Scientist: The target is a PepSY domain-containing protein from Shewanella: MVRLLVSLCFFPFMAMAAPSIHSLLAQDGLVNPVSVMEQWEQQQKGTLCGFGLDIENEQLVYLLSAINIDSKEVYQLEFNAQDGALLDETSKPYEGKEIEQLHAVSLMRDKNISFSSLVTMAIHNQSGYLLQADLDHDLSISYLELQMLNNEAKNVIAFDIENLRPLPLLKWD

The starting nanobody is: QVQLQESGGGLVQPGGSLRLSCAASGSISSFNAMGWYRQPPGKQREWVATIVKLGSTLYADSVKGRFAISRDNAKNTVYLQMNDLKPEDTAVYYCNAYSRSGSSWGQGTQVTVSS

Predicted complex (target, then binder):
Amino acid sequence: MVRLLVSLCFFPFMAMAAPSIHSLLAQDGLVNPVSVMEQWEQQQKGTLCGFGLDIENEQLVYLLSAINIDSKEVYQLEFNAQDGALLDETSKPYEGKEIEQLHAVSLMRDKNISFSSLVTMAIHNQSGYLLQADLDHDLSISYLELQMLNNEAKNVIAFDIENLRPLPLLKWD
Amino acid sequence: QVQLQESGGGLVQPGGSLRLSCAASGSISSFNAMGWYRQPPGKQREWVATIVKLGSTLYADSVKGRFAISRDNAKNTVYLQMNDLKPEDTAVYYCNAYSRSGSSWGQGTQVTVSS
Repeated sequence: MVRLLVSLCFFPFMAMAAPSIHSLLAQDGLVNPVSVMEQWEQQQKGTLCGFGLDIENEQLVYLLSAINIDSKEVYQLEFNAQDGALLDETSKPYEGKEIEQLHAVSLMRDKNISFSSLVTMAIHNQSGYLLQADLDHDLSISYLELQMLNNEAKNVIAFDIENLRPLPLLKWD
Repeated sequence: QVQLQESGGGLVQPGGSLRLSCAASGSISSFNAMGWYRQPPGKQREWVATIVKLGSTLYADSVKGRFAISRDNAKNTVYLQMNDLKPEDTAVYYCNAYSRSGSSWGQGTQVTVSS
């Protein structure tokens, strides 16, 4: 009997890989990441400044970052993407990236605009899944930078906080 | 692996209160989060409340202002104080302990709010 029969018996087990972010994003019943942002913002514990995705225990998690200007700390938050449950909250002092984000956070507070509102405005004409969103400040412009996944292609967009409209990518490169 | 045991469920009239307890067989201070879920009749299990290692709490919108989660690390126990109970709060309530290495679940306790 040829080794091919033994290989066929083992291939199904070897083909069973850990889930990818793309495969987990395609599943039904995920909580809208904007709803998670809004829920946390209602606690008034700080200003959201970042969103991302990760996999923990073979399940999709939403990562949020928040800055508290008064305590001078950044919070890292993890949420279950299937049910919206808070899974973790840690904090640490400001680091270099968070200091740069303070310009955008200050502008958002002056305009009374939430991170969730910025994300909603930025993505409302976009299709696909939100992979990442971060506040940034460069060349005297405070903006939200987002990554979207649409049909296996990543697309980067930017949204001006001062004028509440899309920014051309050519202006920051 | 830490084992979790819920207690305090029962039958209560609308507007009433119950306090659920979740006793752990070991230290709860090492988990990233402790929390409560519920499964209403004929529905999927839904998240209710979380208390994280640093002490912050978060609640599902449907229970915010009516429910309070707390813990006693010395007793390795997490509590859910449920006030102003409504018929839609009827469910099996489950205690959960979460870490990045995995979750532990209790067996559940029935809460019934009869109108």

With both chains numbered sequentially, how does it sit?

Colleague: Every structure and binding outcome here is computed, not measured. The binder's CDR2 covers a strand and loop of the target, with T50, V52 and L58 gathered around target L86. Framework W47 and Y37 rest on the same loop. CDR1's N32 meets target D88, while CDR3 reaches target E56, N57 and E78.

Scientist: The first step is N32→Y, replacing an asparagine that lies against target D88 and hydrogen-bonds to it. Good idea or bad idea for binding?

Colleague: Bad idea; predicted binding drops sharply. No reliable pose emerges, so I can only infer that the ring is a poor substitute for a compact hydrogen-bond donor.

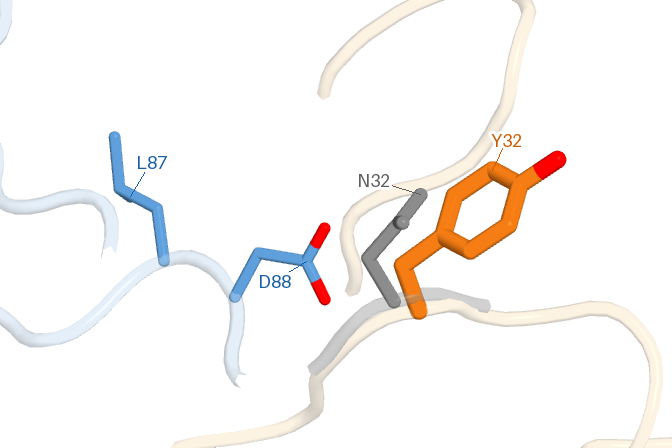
N32→Y laid onto the parent's pose, with the old side chain gray, the new one orange, and target L87 and D88 blue. Each close-up shows one of several predicted models, with close polar atoms joined by dashes; a bond that most other predictions lack is treated as absent in the text.

Scientist: I only have budget for improvements. Does N32→P, at that same contact with target D88, qualify?

Colleague: It doesn't; modelled binding goes down, and the pose is uncertain. Proline cannot donate a hydrogen bond, and it may also distort CDR1.

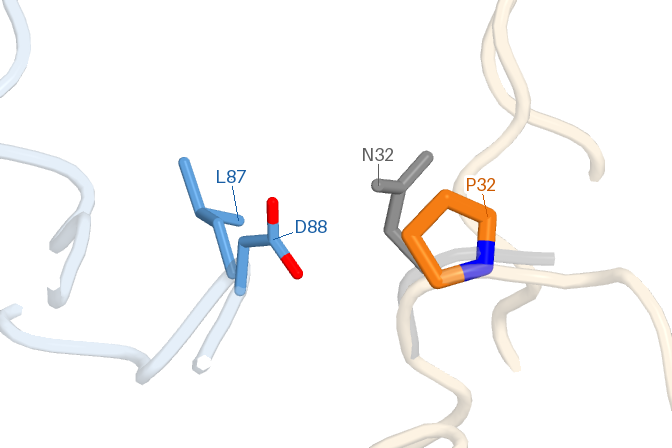
N32→P laid onto the parent's pose beside target L87 and D88.

Scientist: Might N32→V, also replacing that amide, be expected to bind more poorly?

Colleague: Yes, much poorer binding is expected, with no dependable placement. Valine is close to asparagine in size, which suggests that the amide's bond to target D88 matters. The binder keeps N32.

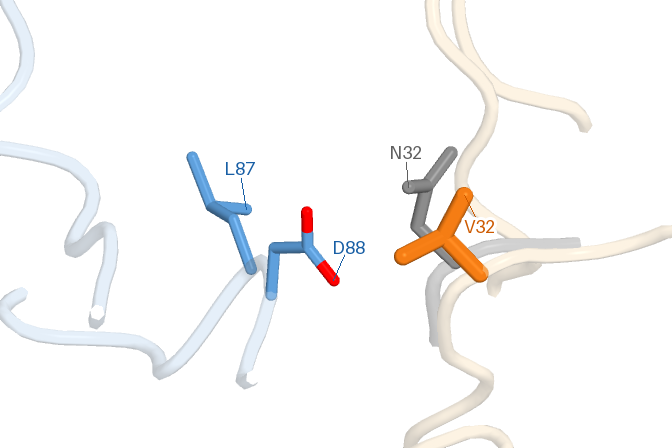
N32→V overlaid on the parent's pose near target L87 and D88.

Scientist: Next is A33→I/L58→Y/G102→L. Binder A33 rests on target L87, L58 lies against target Q43, F79 and L86, and G102 grazes target N57. Does it bind more or less avidly?

Colleague: Less avidly, the prediction suggests. All three residues grow, so crowding is plausible, but there is no trustworthy pose and no edit can be singled out.

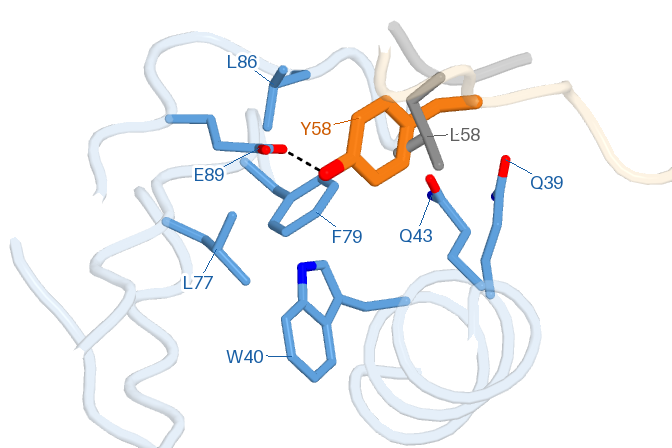
L58→Y among target residues including Q43, F79 and L86.

Scientist: Predict the direction in which Y59→S/R100→K/S101→I shifts affinity. Binder Y59's backbone hydrogen-bonds to target Q39, R100 forms salt bridges with target E56 and E78, and S101 brushes target N57.

Colleague: Upward; predicted affinity rises greatly, and this becomes the parent, the design that further edits build on. K100 keeps both salt bridges and adds one to target D88. The backbones of K100 and I101 bond to target N57, and S59 retains the bond to target Q39. Lysine may fit this acidic cluster better than arginine's broad tip does, though the edits came together and share the credit.

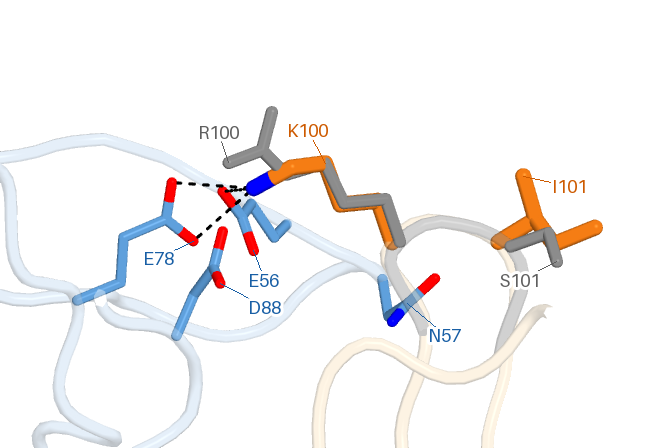
R100→K and S101→I with target E56, N57, E78 and D88.

Scientist: K100→D replaces the lysine bridging those target acids. Good idea or bad?

Colleague: Bad idea; computed binding falls steeply, leaving no convincing pose. A negative side chain is probably repelled by target E56, E78 and D88.

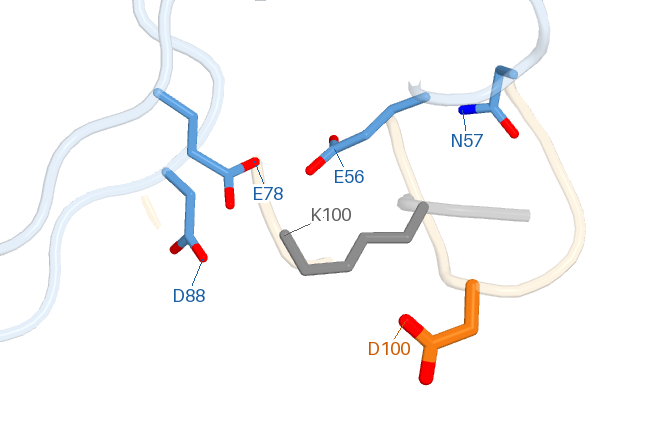
K100→D laid onto the parent's pose amid target E56, N57, E78 and D88.

Scientist: In CDR2, S56 hydrogen-bonds to target E89. Does S56→T earn a place in my budget?

Colleague: It does; predicted binding goes up, and T56 joins the parent. It keeps that bond, adds one to target K45, and presses against E89. Threonine preserves the hydroxyl, and its extra methyl may make the fit snugger.

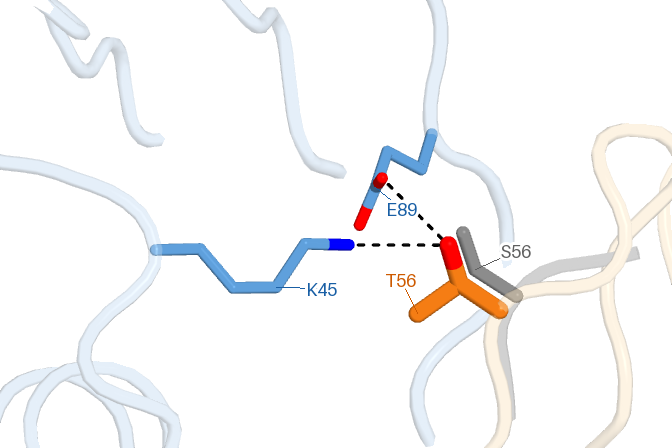
S56→T with target K45 and E89.

Scientist: Binder V52 now sits against target L86 and D88. Might V52→T bind more poorly?

Colleague: No; it is expected to bind better, and it is carried forward. T52 still touches target L86, and both contacts and hydrogen-bonds to target E89. Elsewhere, binder L54 gains contact with E89 and binder D61 bonds to target Q39, while A33 eases off target L87 and G102 loses a backbone bond to target N57. The likely benefit is a hydroxyl added without giving up valine's small, branched shape.

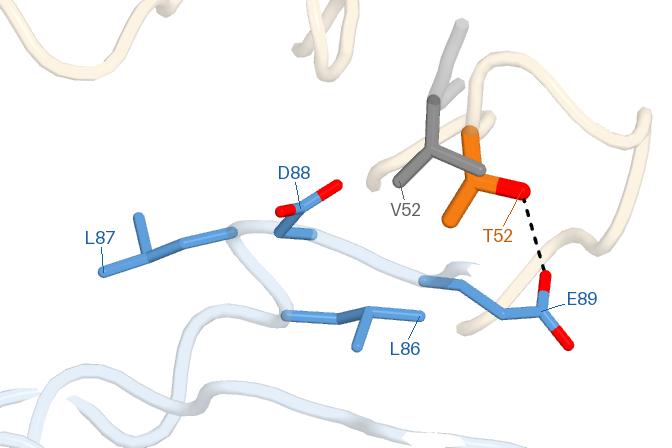
V52→T beside target L86, L87, D88 and E89.

Scientist: After T52→N, replacing that threonine between target L86 and E89, is binding more or less avid?

Colleague: Far less avid in the prediction, and no pose is credible. Asparagine can hydrogen-bond too, so polarity alone seems insufficient. Shape probably matters as well.

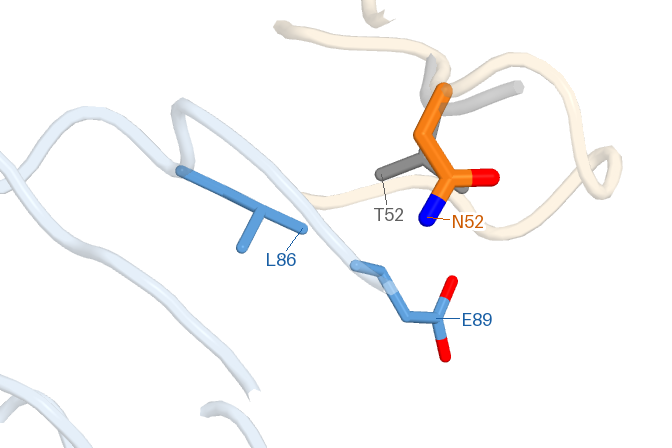
T52→N overlaid on the parent's pose with target L86 and E89.

Scientist: Which way does T52→Y, at those same contacts, shift affinity?

Colleague: Downward; predicted affinity drops a long way. The placement is unresolved, but the ring is probably too large here and holds its hydroxyl too far out. T52 stays.

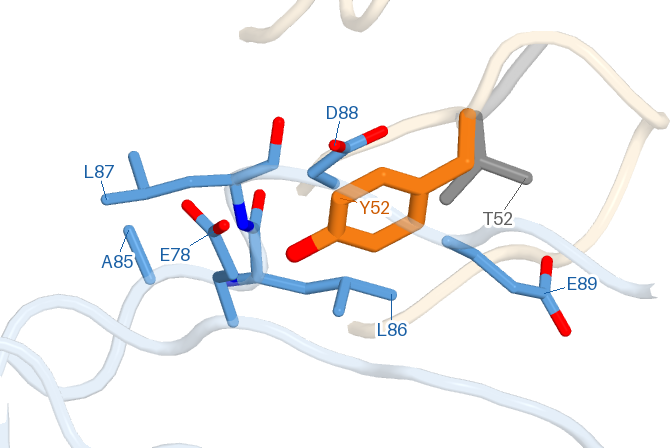
T52→Y laid onto the parent's pose near target E78 and A85 through E89.

Scientist: CDR3's Y98 hydrogen-bonds to target E56 and N57 and leans on target L87. Is Y98→D a good idea?

Colleague: A bad one; modelled binding is much weaker, without a settled pose. Aspartate gives up the ring and its reach, and presumably brings unwelcome negative charge near target E56.

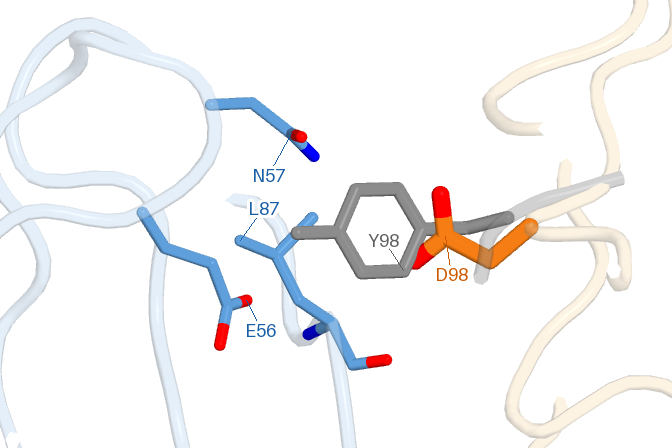
Y98→D overlaid on the parent's pose with target E56, N57 and L87.

Scientist: Might Y98→Q, a neutral replacement for that tyrosine, bind more poorly than the parent?

Colleague: Yes, poorer binding is expected, though the loss is smaller than with aspartate. Q98 still touches target L87 but makes neither hydrogen bond. Binder N32 also loses its bond to target D88, D61 its bond to target Q39, and K100 its bridge to target E56. Tyrosine may help hold the wider interface in register.

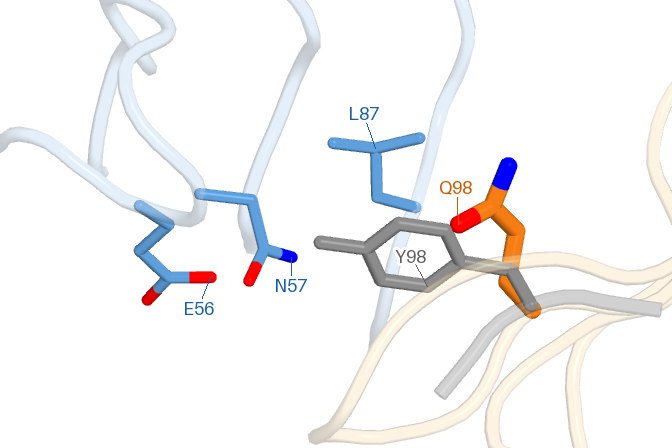
Y98→Q with target E56, N57 and L87.

Scientist: Consider T56→S/S59→Y/I101→T. In the parent, T56 contacts target Q43 and E89 and bonds to target K45 and E89. S59's backbone bonds to target Q39, and I101 now only skims target N57. More avid or less?

Colleague: Apparently neither; predicted binding looks about the same, so the parent stays. S56 and Y59 keep those hydrogen bonds, and T101 remains peripheral. Binder A33, W47 and G102 pick up contacts with target L87, Q39 and N57 respectively, while D61 loses its bond to Q39. Unless the effects cancel, these positions have some latitude. That hints at K100 as the source of the earlier large gain, without isolating it.

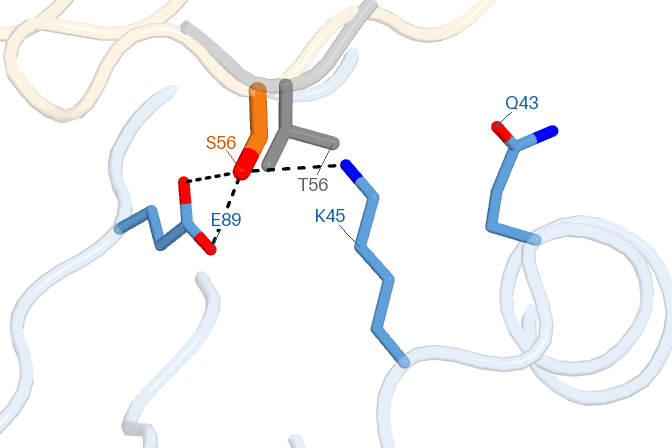
T56→S with target Q43, K45 and E89.

Scientist: Binder A33 now scarcely reaches target L86 and L87. Predict the direction for A33→I alone.

Colleague: Downward; computed affinity drops heavily. I33 does contact target L86, L87 and D88, but binder T50 loses its hydrogen bond to the L86 backbone, and D61 its bond to target Q39. The added bulk probably wedges the surfaces apart, so a light contact need not mean there is room to fill.

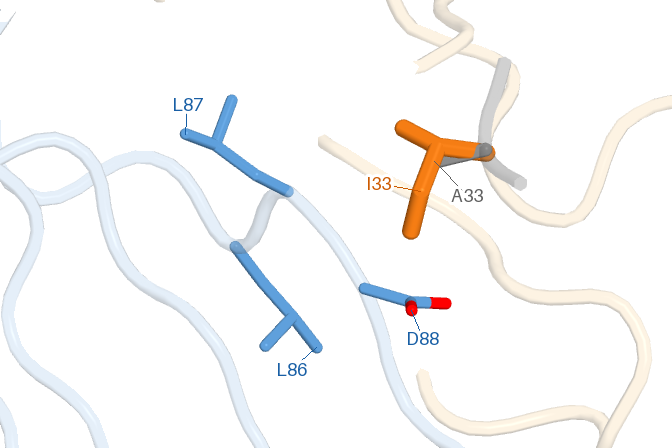
A33→I against target L86, L87 and D88.

Scientist: Now T56→L/L58→F/Y98→T. Binder T56 bonds to target K45 and E89, L58 nestles among target Q39, Q43, F79 and L86, and Y98 engages target E56, N57 and L87. Does this qualify for my budget?

Colleague: It doesn't; predicted binding goes down and the pose shifts. L56 meets target W40, Q43 and K45, F58 meets target V36, W40, L77 and F79, and T98 just grazes target L86. Binder A33, Y37 and W47 find new contacts, but N32 leaves target D88 and W47 leaves target A85. The new hydrophobic packing apparently fails to repay the lost hydrogen bonds, though the blame cannot be divided among the edits.

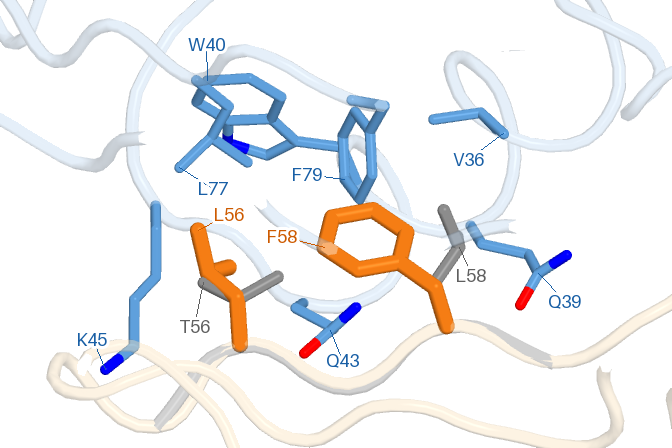
L58→F and T56→L, with the old binder laid onto the new pose, near target residues including V36, W40, K45 and F79.

Scientist: Take T52→K/L58→W/S99→D. Binder T52 touches target L86 and E89, L58 sits between the target's helix and its F79 and L86, and S99 brushes target N57. Might this bind more poorly?

Colleague: Yes, far poorer binding is expected, with no pose firm enough to read contacts from. Lysine and tryptophan may crowd target L86, and aspartate adds negative charge near an acidic patch, but their effects cannot be separated.

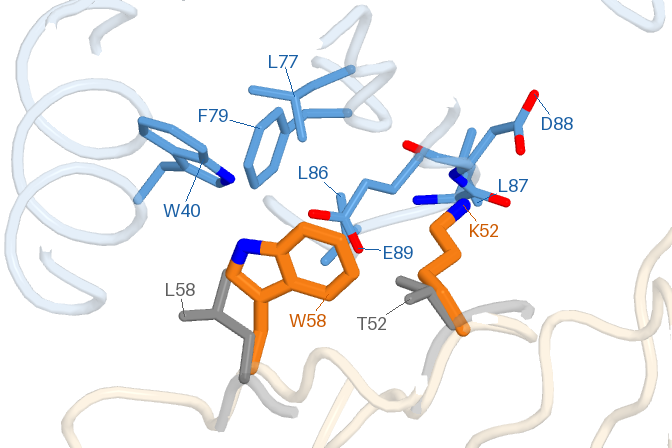
L58→W and T52→K laid onto the parent's pose near target residues including W40, F79, L86 and E89.

Scientist: Which design comes out best overall?

Colleague: The one carrying V52→T/S56→T/Y59→S/R100→K/S101→I. It is predicted to bind far better than the start, with a confidently modelled interface. Its sequence is: QVQLQESGGGLVQPGGSLRLSCAASGSISSFNAMGWYRQPPGKQREWVATITKLGTTLSADSVKGRFAISRDNAKNTVYLQMNDLKPEDTAVYYCNAYSKIGSSWGQGTQVTVSS

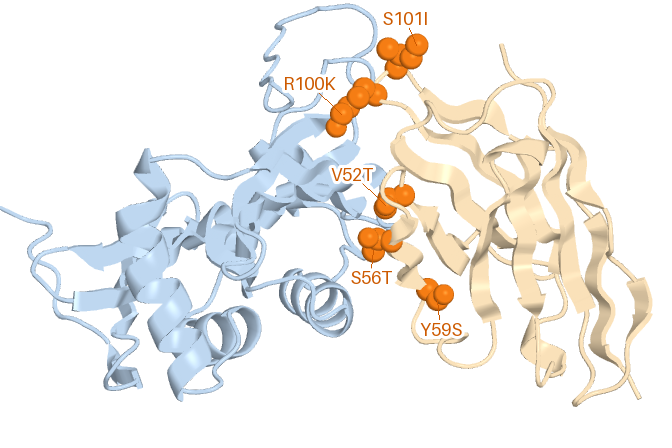
The whole final complex, with the target pale blue, the binder pale orange, and side chains that differ from the start as orange spheres.

Scientist: So what does this target want from a binder?

Colleague: The predictions favor hydrogen-bond donors and positive charge facing its acids: N32 for target D88, Y98 for target E56 and N57, and K100 for target E56, E78 and D88. In CDR2 they favor small hydroxyl-bearing side chains beside target E89, with threonine at 52 and threonine, or perhaps serine, at 56. Binder W47, T50 and L58 supply the packing around target A85 and L86, while position 59 bonds through its backbone and seems more tolerant. They argue against acids at binder positions 98 and 100, bulk at 33 and 52, and replacing N32. Aromatics at 58 also fare poorly, although they appear only alongside other edits.